# Side-chain swaps in a minibinder against the tryptophan synthase alpha chain

The starting design is a 65-residue minibinder that lays two helices across a patch of loops and helices on a bacterial tryptophan synthase alpha chain. All structures and binding outcomes here are computed, not measured.

Target: MLEAYIRERRRQKEILLMTHIVMGYPDFETSMAIVEQMVEAGVDLMELQIPFSEPMADGPVILGANQAALSGGARVERCFEFARQAAAKFDIPFLFMTYYNILFKYGVTPFVNKMADINIKGAIVPDLPPEEGQAYLKAMEEQNLSPIHIFSPRTSNERMDFLASQTRGFVYCVARKGVTGKETRFTEEIAGYLDRCRQATTLPLAVGFGVKDEADIAFLKGKADIAVVGSEMIRVVENQGVEGVGRFIQSLA

Starting design: NIYDSFTPEQKEYLEILKRILKYFIEYDADDEEIAHIIKANYNFLMEDLEFTEEAYKEFIKLLFE

Predicted structure:
């Protein structure tokens, strides 16, 4: 069970790392190499994003000329196969990140059944509030999978209580570094937000606020259970290639 | 009107997305979050639900009514 895994790992580490990739960016072979580097470097869990469109590529002439336009269904099936291979090969939990339109087109129950079949432990569906997701939540419960809901700084305490009641595994706490330029006030606002999240639920907290370096990790220690690393990883791959992934993950320790 | 030409699947998705957005608006989602949800649907609407540009514009208009 995802929550039990997180709590056990937390006994051994002051904070866990969850990384985010877009499956098929820049291509599926490279995506799998990235997953391998992340797991070898000690990443504790991963979210695998199912994209709506073709992933952006650094070599658009070659990529565009060699890729036929995949229908949404065919792209989703390639992502399912990728996720199946990752979950079979590596001994960490994988989750999907996707938007509701994919569940709508594929079918909610079939989508959740596929997750169970390929050993994907949960999903983050940012545009599906629990009120519109009752069929989704029922299917996830029947398969013993983790529906992950999102807090933001604007989420009221009452809304946090409700969202947490519909969540299993962990809660995803999204924050943004402010644009004010007052670093001390910004860090106090994030710390206050995370205190509210902790008061709202006993579930583990995963925090995504644009983690870039060891200082960001140090800030989250004692405030979060999982640090989420997403966009900085994309930049590392673009600048240093797949070989830079492991070094970057190790630099966050 | 253009709405009468929507397929049943297009009409169904319109009503679903309208309710989703109402929940986000009710719970003080900022304009960037709402815009991201709409942007994340563009390719799906055009490619999978096969909207024309005219129908897409009508869909967006109806979404906020």
């Amino acid at each position: 069970m995802l929550e039990a895994y997180i709590r056990e790992r937390r006994r051994q580490k002051e904070i866990l790392l969850m990384t985010h990739i877009v499956m098929g960016y820049p291509d599926f072979e490279t995506s799998m190499a990235i997953v391998e580097q992340m797991v070898e470097a000690g990443v504790d869990l991963m979210e695998l994003q199912i994209p709506f469109s073709e992933p952006m590529a650094d070599g658009p002439v070659i990529l565009g000329a060699n890729q036929a336009a995949l229908s949404g269904g065919a792209r989703v099936e390639r992502c399912f196969e990728f996720a199946r291979q990752a979950a079979a090969k590596f001994d960490i939990p994988f989750l999907f990140m996707t938007y509701y339109n994919i569940l709508f087109k594929y079918g909610v129950t079939p989508f959740v059944n596929k997750m169970a079949d390929i050993n994907i432990k949960g999903a983050i569906v940012p545009d599906l509030p629990p009120e519109e997701g009752q069929a989704y939540l029922k299917a996830m419960e029947e398969q013993n999978l983790s529906p992950i809901h999102i807090f933001s700084p604007r989420t009221s305490n009452e809304r946090m209580d409700f969202l947490a009641s519909q969540t299993r595994g962990f809660v995803y706490c999204v924050a943004r570094k402010g644009v004010t330029g007052k670093e001390t006030r910004f860090t106090e606002e994030i710390a206050g937000y995370l205190d509210r999240c902790r008061q709202a639920t006993t579930l583990p907290l995963a925090v995504g606020f644009g983690v870039k370096d060891e200082a960001d990790i140090a800030f989250l220690k004692g405030k979060a259970d999982i640090a989420v690393v997403g966009s900085e990883m994309i930049r590392v791959v673009e600048n240093q290639g797949v070989e830079g992934v492991g070094r970057f993950i190790q630099s966050l320790a | 009107n253009i709405y009468d030409s929507f397929t049943p699947e297009q009409k169904e998705y319109l009503e679903i997305l309208k309710r989703i957005l109402k929940y986000f608006i009710e719970y003080d989602a900022d304009d960037e979050e709402i815009a991201h949800i709409i942007k994340a649907n563009y390719n799906f609407l055009m490619e999978d639900l096969e909207f024309t540009e005219e129908a897409y514009k009508e869909f967006i208009k109806l979404l906020f009514e």

Binder helix 1 runs from target Phe104, past target Pro129 and Glu132, to target Arg159. Helix 2 lies against target Phe52, Tyr99 and Asn101. Every swap is in the binder, and each candidate is built on the running best, initially this design.

1. Arg19Ser + Asp48Gln is predicted to be strongly affinity-lowering. Serine still touches target Glu132 but cannot replace the arginine's salt bridge. Gln48 gains a backbone hydrogen bond with target Lys105, while helix 2 loses contact with target Tyr99. Either loss could contribute.

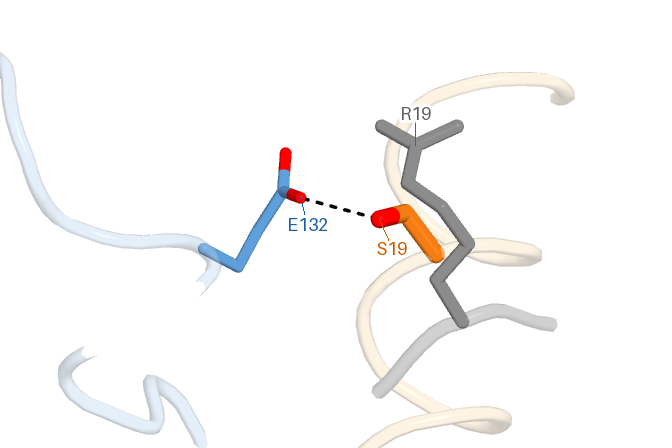
Arg19Ser beside target Glu132, with the old side chain gray, the new one orange and the target blue. In every panel, a dashed line is a polar contact in that particular model; a bond that most other predictions lack is treated as absent in the text.

2. The binder with Tyr27Asp + Lys39Asp is expected to bind more avidly than the running best. Tyr27 simply rests on target Arg159, whereas aspartate forms salt bridges with target Arg154 and Arg159 and a backbone hydrogen bond with the former. Position 39 has no stable contact either way, so charge pairing at 27 is the likelier cause. Both swaps are kept.

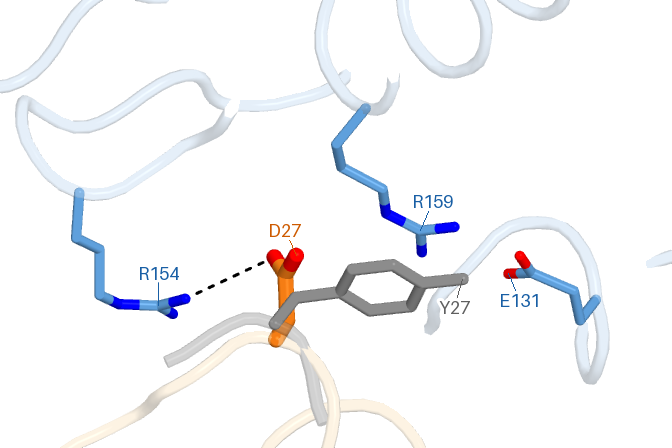
Tyr27Asp with target Glu131, Arg154 and Arg159.

3. With Ile20Lys + Asp48Trp, predicted affinity falls sharply. The binder cannot be placed reliably, leaving no new contacts to interpret. Ile20 had rested on target Pro129 and Glu132, and Asp48 on target Lys105; charge at the first site or bulk at the second may be poorly tolerated.

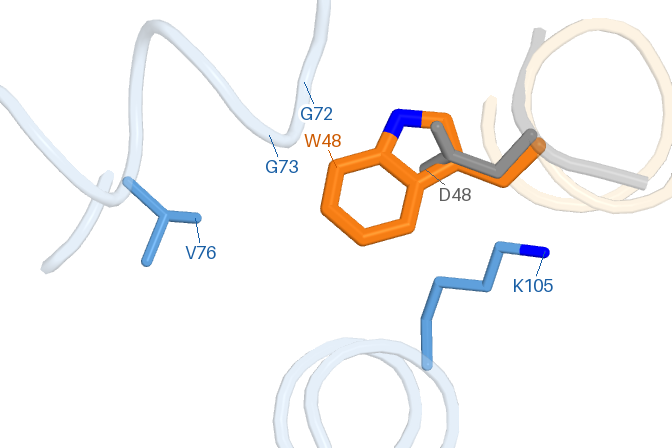
Asp48Trp with target Gly72, Gly73, Val76 and Lys105.

4. Asp28Gly + Asn43His is computed to be affinity-enhancing. Histidine settles against target Ser53, which asparagine only grazes, while loop position 28 stays at the fringe of target Arg154. Added packing or a more relaxed loop might explain the gain. Both swaps carry forward.

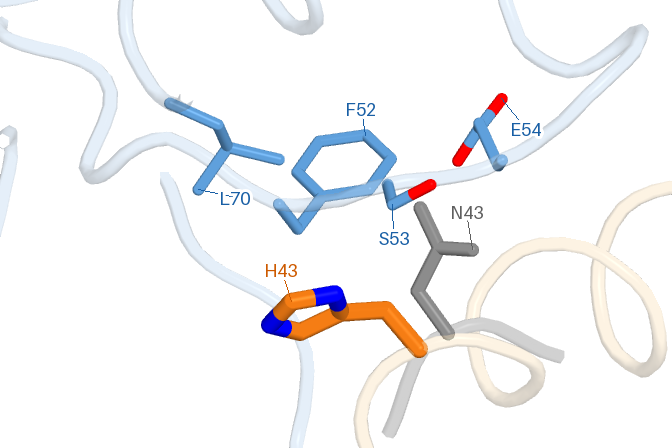
Asn43His with target Phe52, Ser53, Glu54 and Leu70.

5. Tyr23His + Phe44Gln is expected to bind far less avidly than the running best. His23 adds a hydrogen bond to target Glu132, but Gln44 leaves target Phe104 and Lys105 for Phe52 and Ile102, and the binder shifts. Losing the aromatic packing plausibly outweighs the new polar contacts.

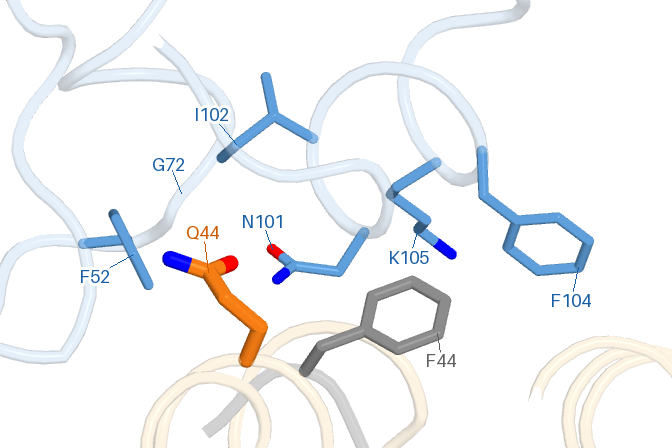
Phe44Gln with target Phe52, Asn101, Ile102, Phe104 and Lys105.

6. With Asp39Ile + Ala40Leu, modelled affinity holds steady. Ile39 finds no lasting partner. Leu40 keeps alanine's contacts with target Phe52 and Tyr99 but loses the backbone hydrogen bond to target Asn101. Gains and losses elsewhere may balance, and neither swap is kept.

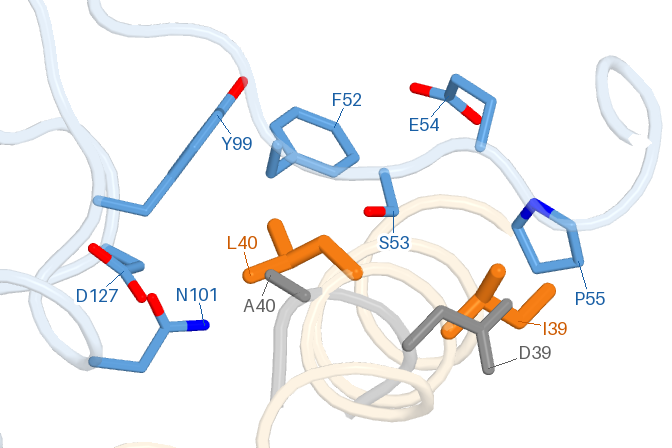
Ala40Leu and Asp39Ile with target Phe52, Pro55, Tyr99 and Asn101.

7. Ala29Glu + Asp39Tyr is predicted to lower affinity greatly. Neither position makes much contact before or after, so direct contacts do not explain it. The cost may be indirect: target Arg154 loses its backbone hydrogen bond with binder Asp27 and its salt bridge with binder Glu33.

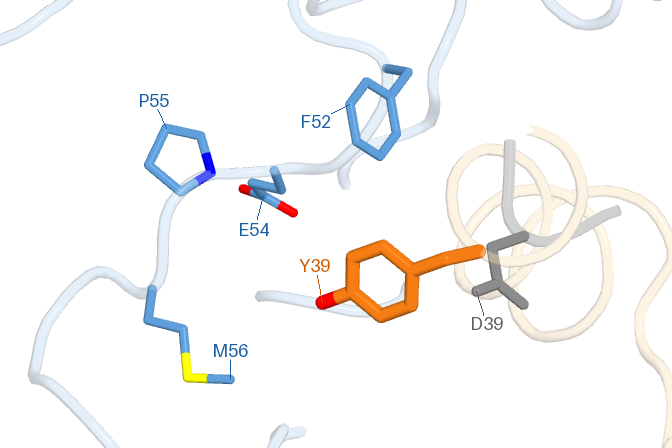
Asp39Tyr with target Phe52, Glu54, Pro55 and Met56.

8. The binder with Ile20Met + Phe44Ile is expected to bind much less avidly. Methionine touches more of the target than Ile20 does, adding Tyr100, Asp127 and Leu128. Ile44, like the earlier glutamine, gives up target Phe104 and Lys105, suggesting that hydrophobicity alone cannot replace the ring.

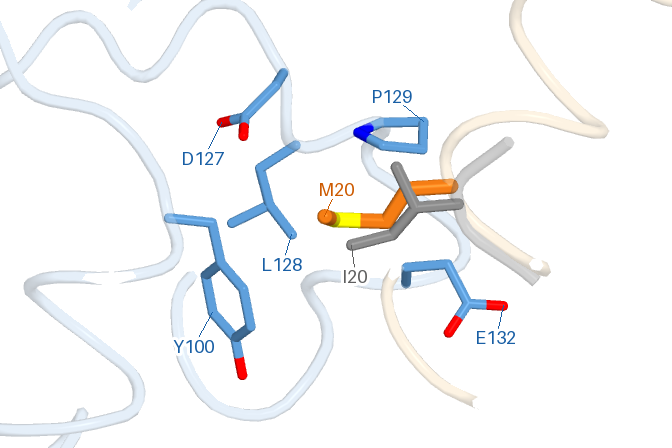
Ile20Met with target Tyr100, Asp127, Leu128, Pro129 and Glu132.

9. With Asp27Tyr + Asp39Arg, computed affinity falls. Tyrosine still leans on target Arg159 but forfeits that salt bridge and the backbone hydrogen bond with target Arg154. Arg39 only brushes target Ser53. This supports an acid at 27, although position 39 again changes alongside it.

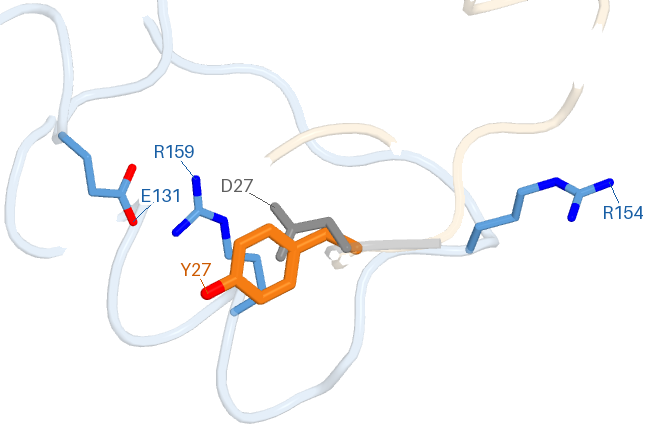
Asp27Tyr with target Glu131, Arg154 and Arg159.

10. Asn1Ser + His36Phe is predicted to be affinity-preserving. Position 1 stays out of the interface. Phe36 trades histidine's hydrogen bond to target Tyr99 for wider packing over target Pro55, Met56 and Ala57, apparently an even exchange. The running best stands.

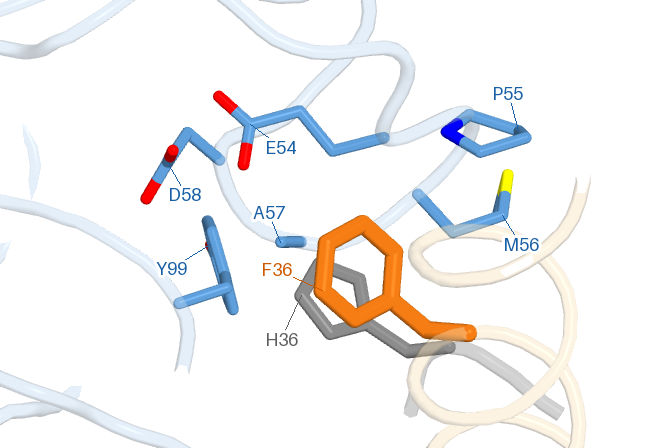
His36Phe with target Pro55, Met56, Ala57 and Tyr99.

11. Tyr23Ile + Ala40Ile is expected to bind more avidly than the running best. Ile23 retains tyrosine's contacts with target Pro129 and Glu131. Ile40 still meets target Phe52 and Tyr99 and, unlike leucine, reaches target Asp127 and preserves the backbone hydrogen bond to target Asn101. Its shape may fill this site better, though neither swap is tested alone. Both are kept.

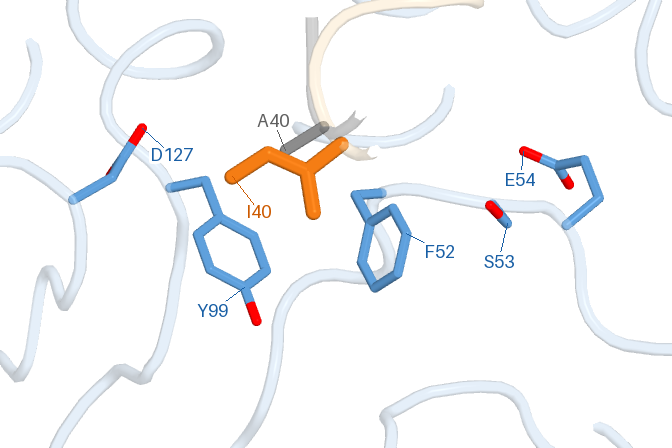
Ala40Ile with target Phe52, Tyr99 and Asp127.

12. With Glu9Trp + Ile40Glu, predicted affinity drops. Trp9 lies against target Phe104, as Glu9 does. Glu40 gains a hydrogen bond to target Tyr99 but brings a negative charge close to target Asp127, and that repulsion probably costs more than the bond returns.

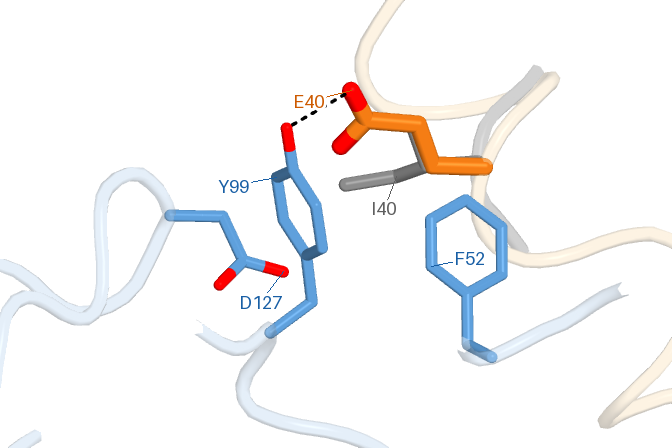
Ile40Glu with target Phe52, Tyr99 and Asp127.

13. Gly28Asp + His36Phe is computed to preserve affinity. Asp28 gains a salt bridge and a backbone hydrogen bond with target Arg154, but binder Glu33 loses its own bridge, as though the acids compete. Phe36 firms up a marginal contact with target Tyr99. Neither swap is retained.

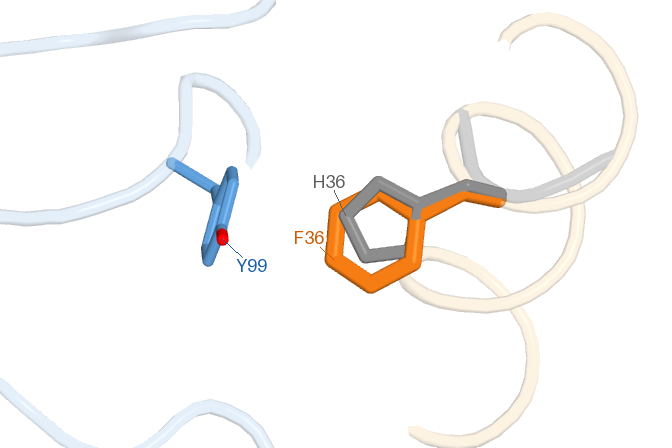
His36Phe beside target Tyr99.

14. Tyr13Phe + Phe24His is expected to bind about as avidly as the running best. Phe13 keeps target Tyr100, Asn101 and Phe104, so the hydroxyl seems dispensable. His24 loses target Pro129 but hydrogen-bonds to the backbone of target Asp127, perhaps compensating. The running best is unchanged.

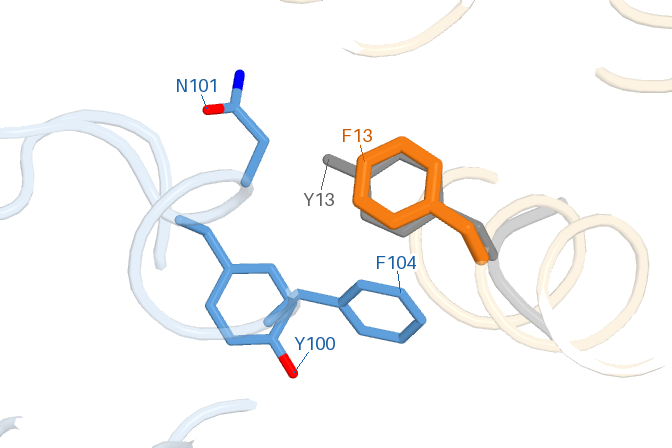
Tyr13Phe with target Tyr100, Asn101 and Phe104.

15. With Tyr13Asn + Ile40Trp, modelled affinity falls steeply. Asparagine scarcely reaches target Tyr100 and Phe104, which the tyrosine ring covers. Trp40 loses target Asp127, and binder Asn41 loses its hydrogen bond to target Asn101. Too little side chain at 13 and too much at 40 may both matter.

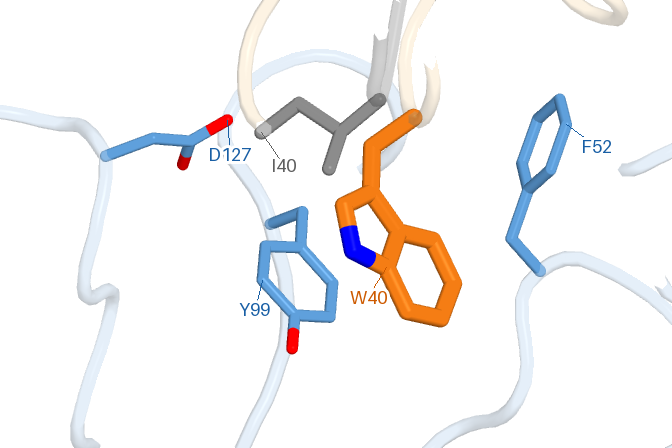
Ile40Trp with target Phe52, Tyr99 and Asp127.

16. Ile20Arg + Asp48Ala is predicted to be severely affinity-lowering. Arginine keeps isoleucine's partners and adds others, including a salt bridge with target Asp127, while Ala48 largely lets go of target Lys105. Burying a charge near target Tyr100 and Pro129 may cost more than the new bonds repay.

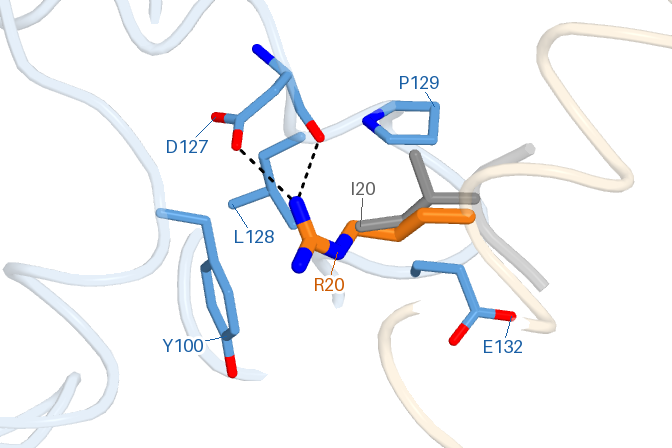
Ile20Arg with target Tyr100, Asp127, Leu128, Pro129 and Glu132.

17. The binder with Tyr13Trp + Asn41Ser is expected to bind less avidly. Tryptophan keeps all of tyrosine's partners, but the shorter Ser41 loses the hydrogen bond to target Asn101, and binder Ile40's backbone bond to that residue goes too. Those polar losses are the likelier explanation.

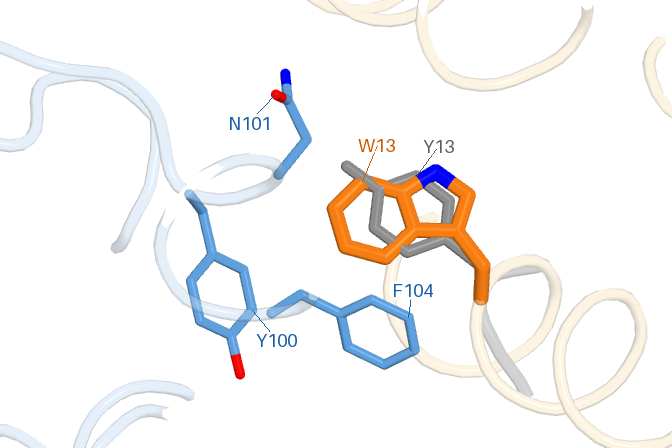
Tyr13Trp with target Tyr100, Asn101 and Phe104.

18. With Phe24Glu + Ile40Thr, computed affinity declines. Glu24 abandons the ring's packing against target Asp127 and Pro129 for a salt bridge with target Arg154, and the smaller Thr40 no longer reaches target Asp127. The charge pair apparently cannot make up for the lost packing.

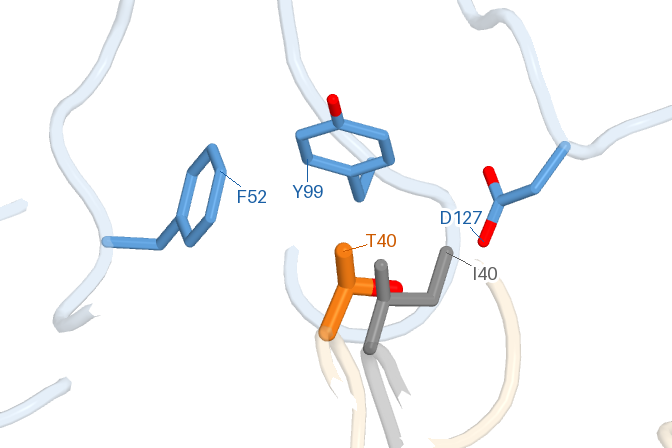
Ile40Thr with target Phe52, Tyr99 and Asp127.

The overall best is candidate 11, carrying Tyr23Ile + Tyr27Asp + Asp28Gly + Lys39Asp + Ala40Ile + Asn43His. It is predicted to bind far better than the start, with a confidently modelled interface.

Final design: NIYDSFTPEQKEYLEILKRILKIFIEDGADDEEIAHIIDINYHFLMEDLEFTEEAYKEFIKLLFE

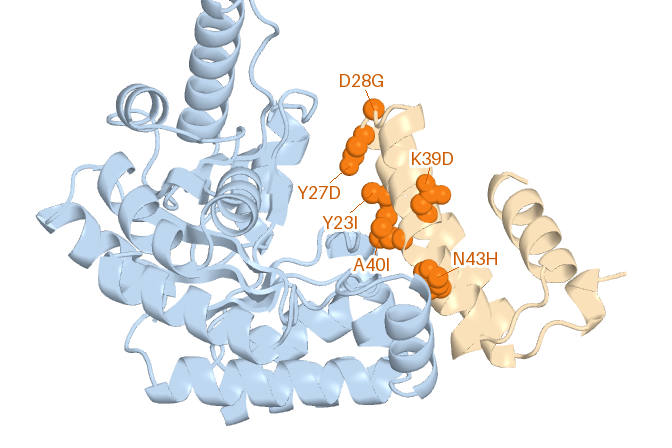
The final complex, with the target pale blue, the binder pale orange and side chains that differ from the start as orange spheres.

Against this target, the predictions favor a hydrophobic center with matched charges around it, although paired swaps make each assignment an inference. The center wants aromatic rings at binder positions 13 and 44 against target Phe104, isoleucine at 20 and a ring at 24 along the target's Asp127 to Pro129 loop, and isoleucine at 40 against target Phe52 and Tyr99. Binder Asn41 supplies a hydrogen bond to target Asn101. Around the edge, they favor binder Arg19 opposite target Glu132, acids at 27 and 33 facing target Arg159 and Arg154, and binder Asp48 beside target Lys105.

They disfavor a positive charge at binder position 20, an acid or a small polar residue at 40, and possibly a very bulky one there. They also argue against removing the rings at 13 and 44, or giving up central packing for an extra polar bond.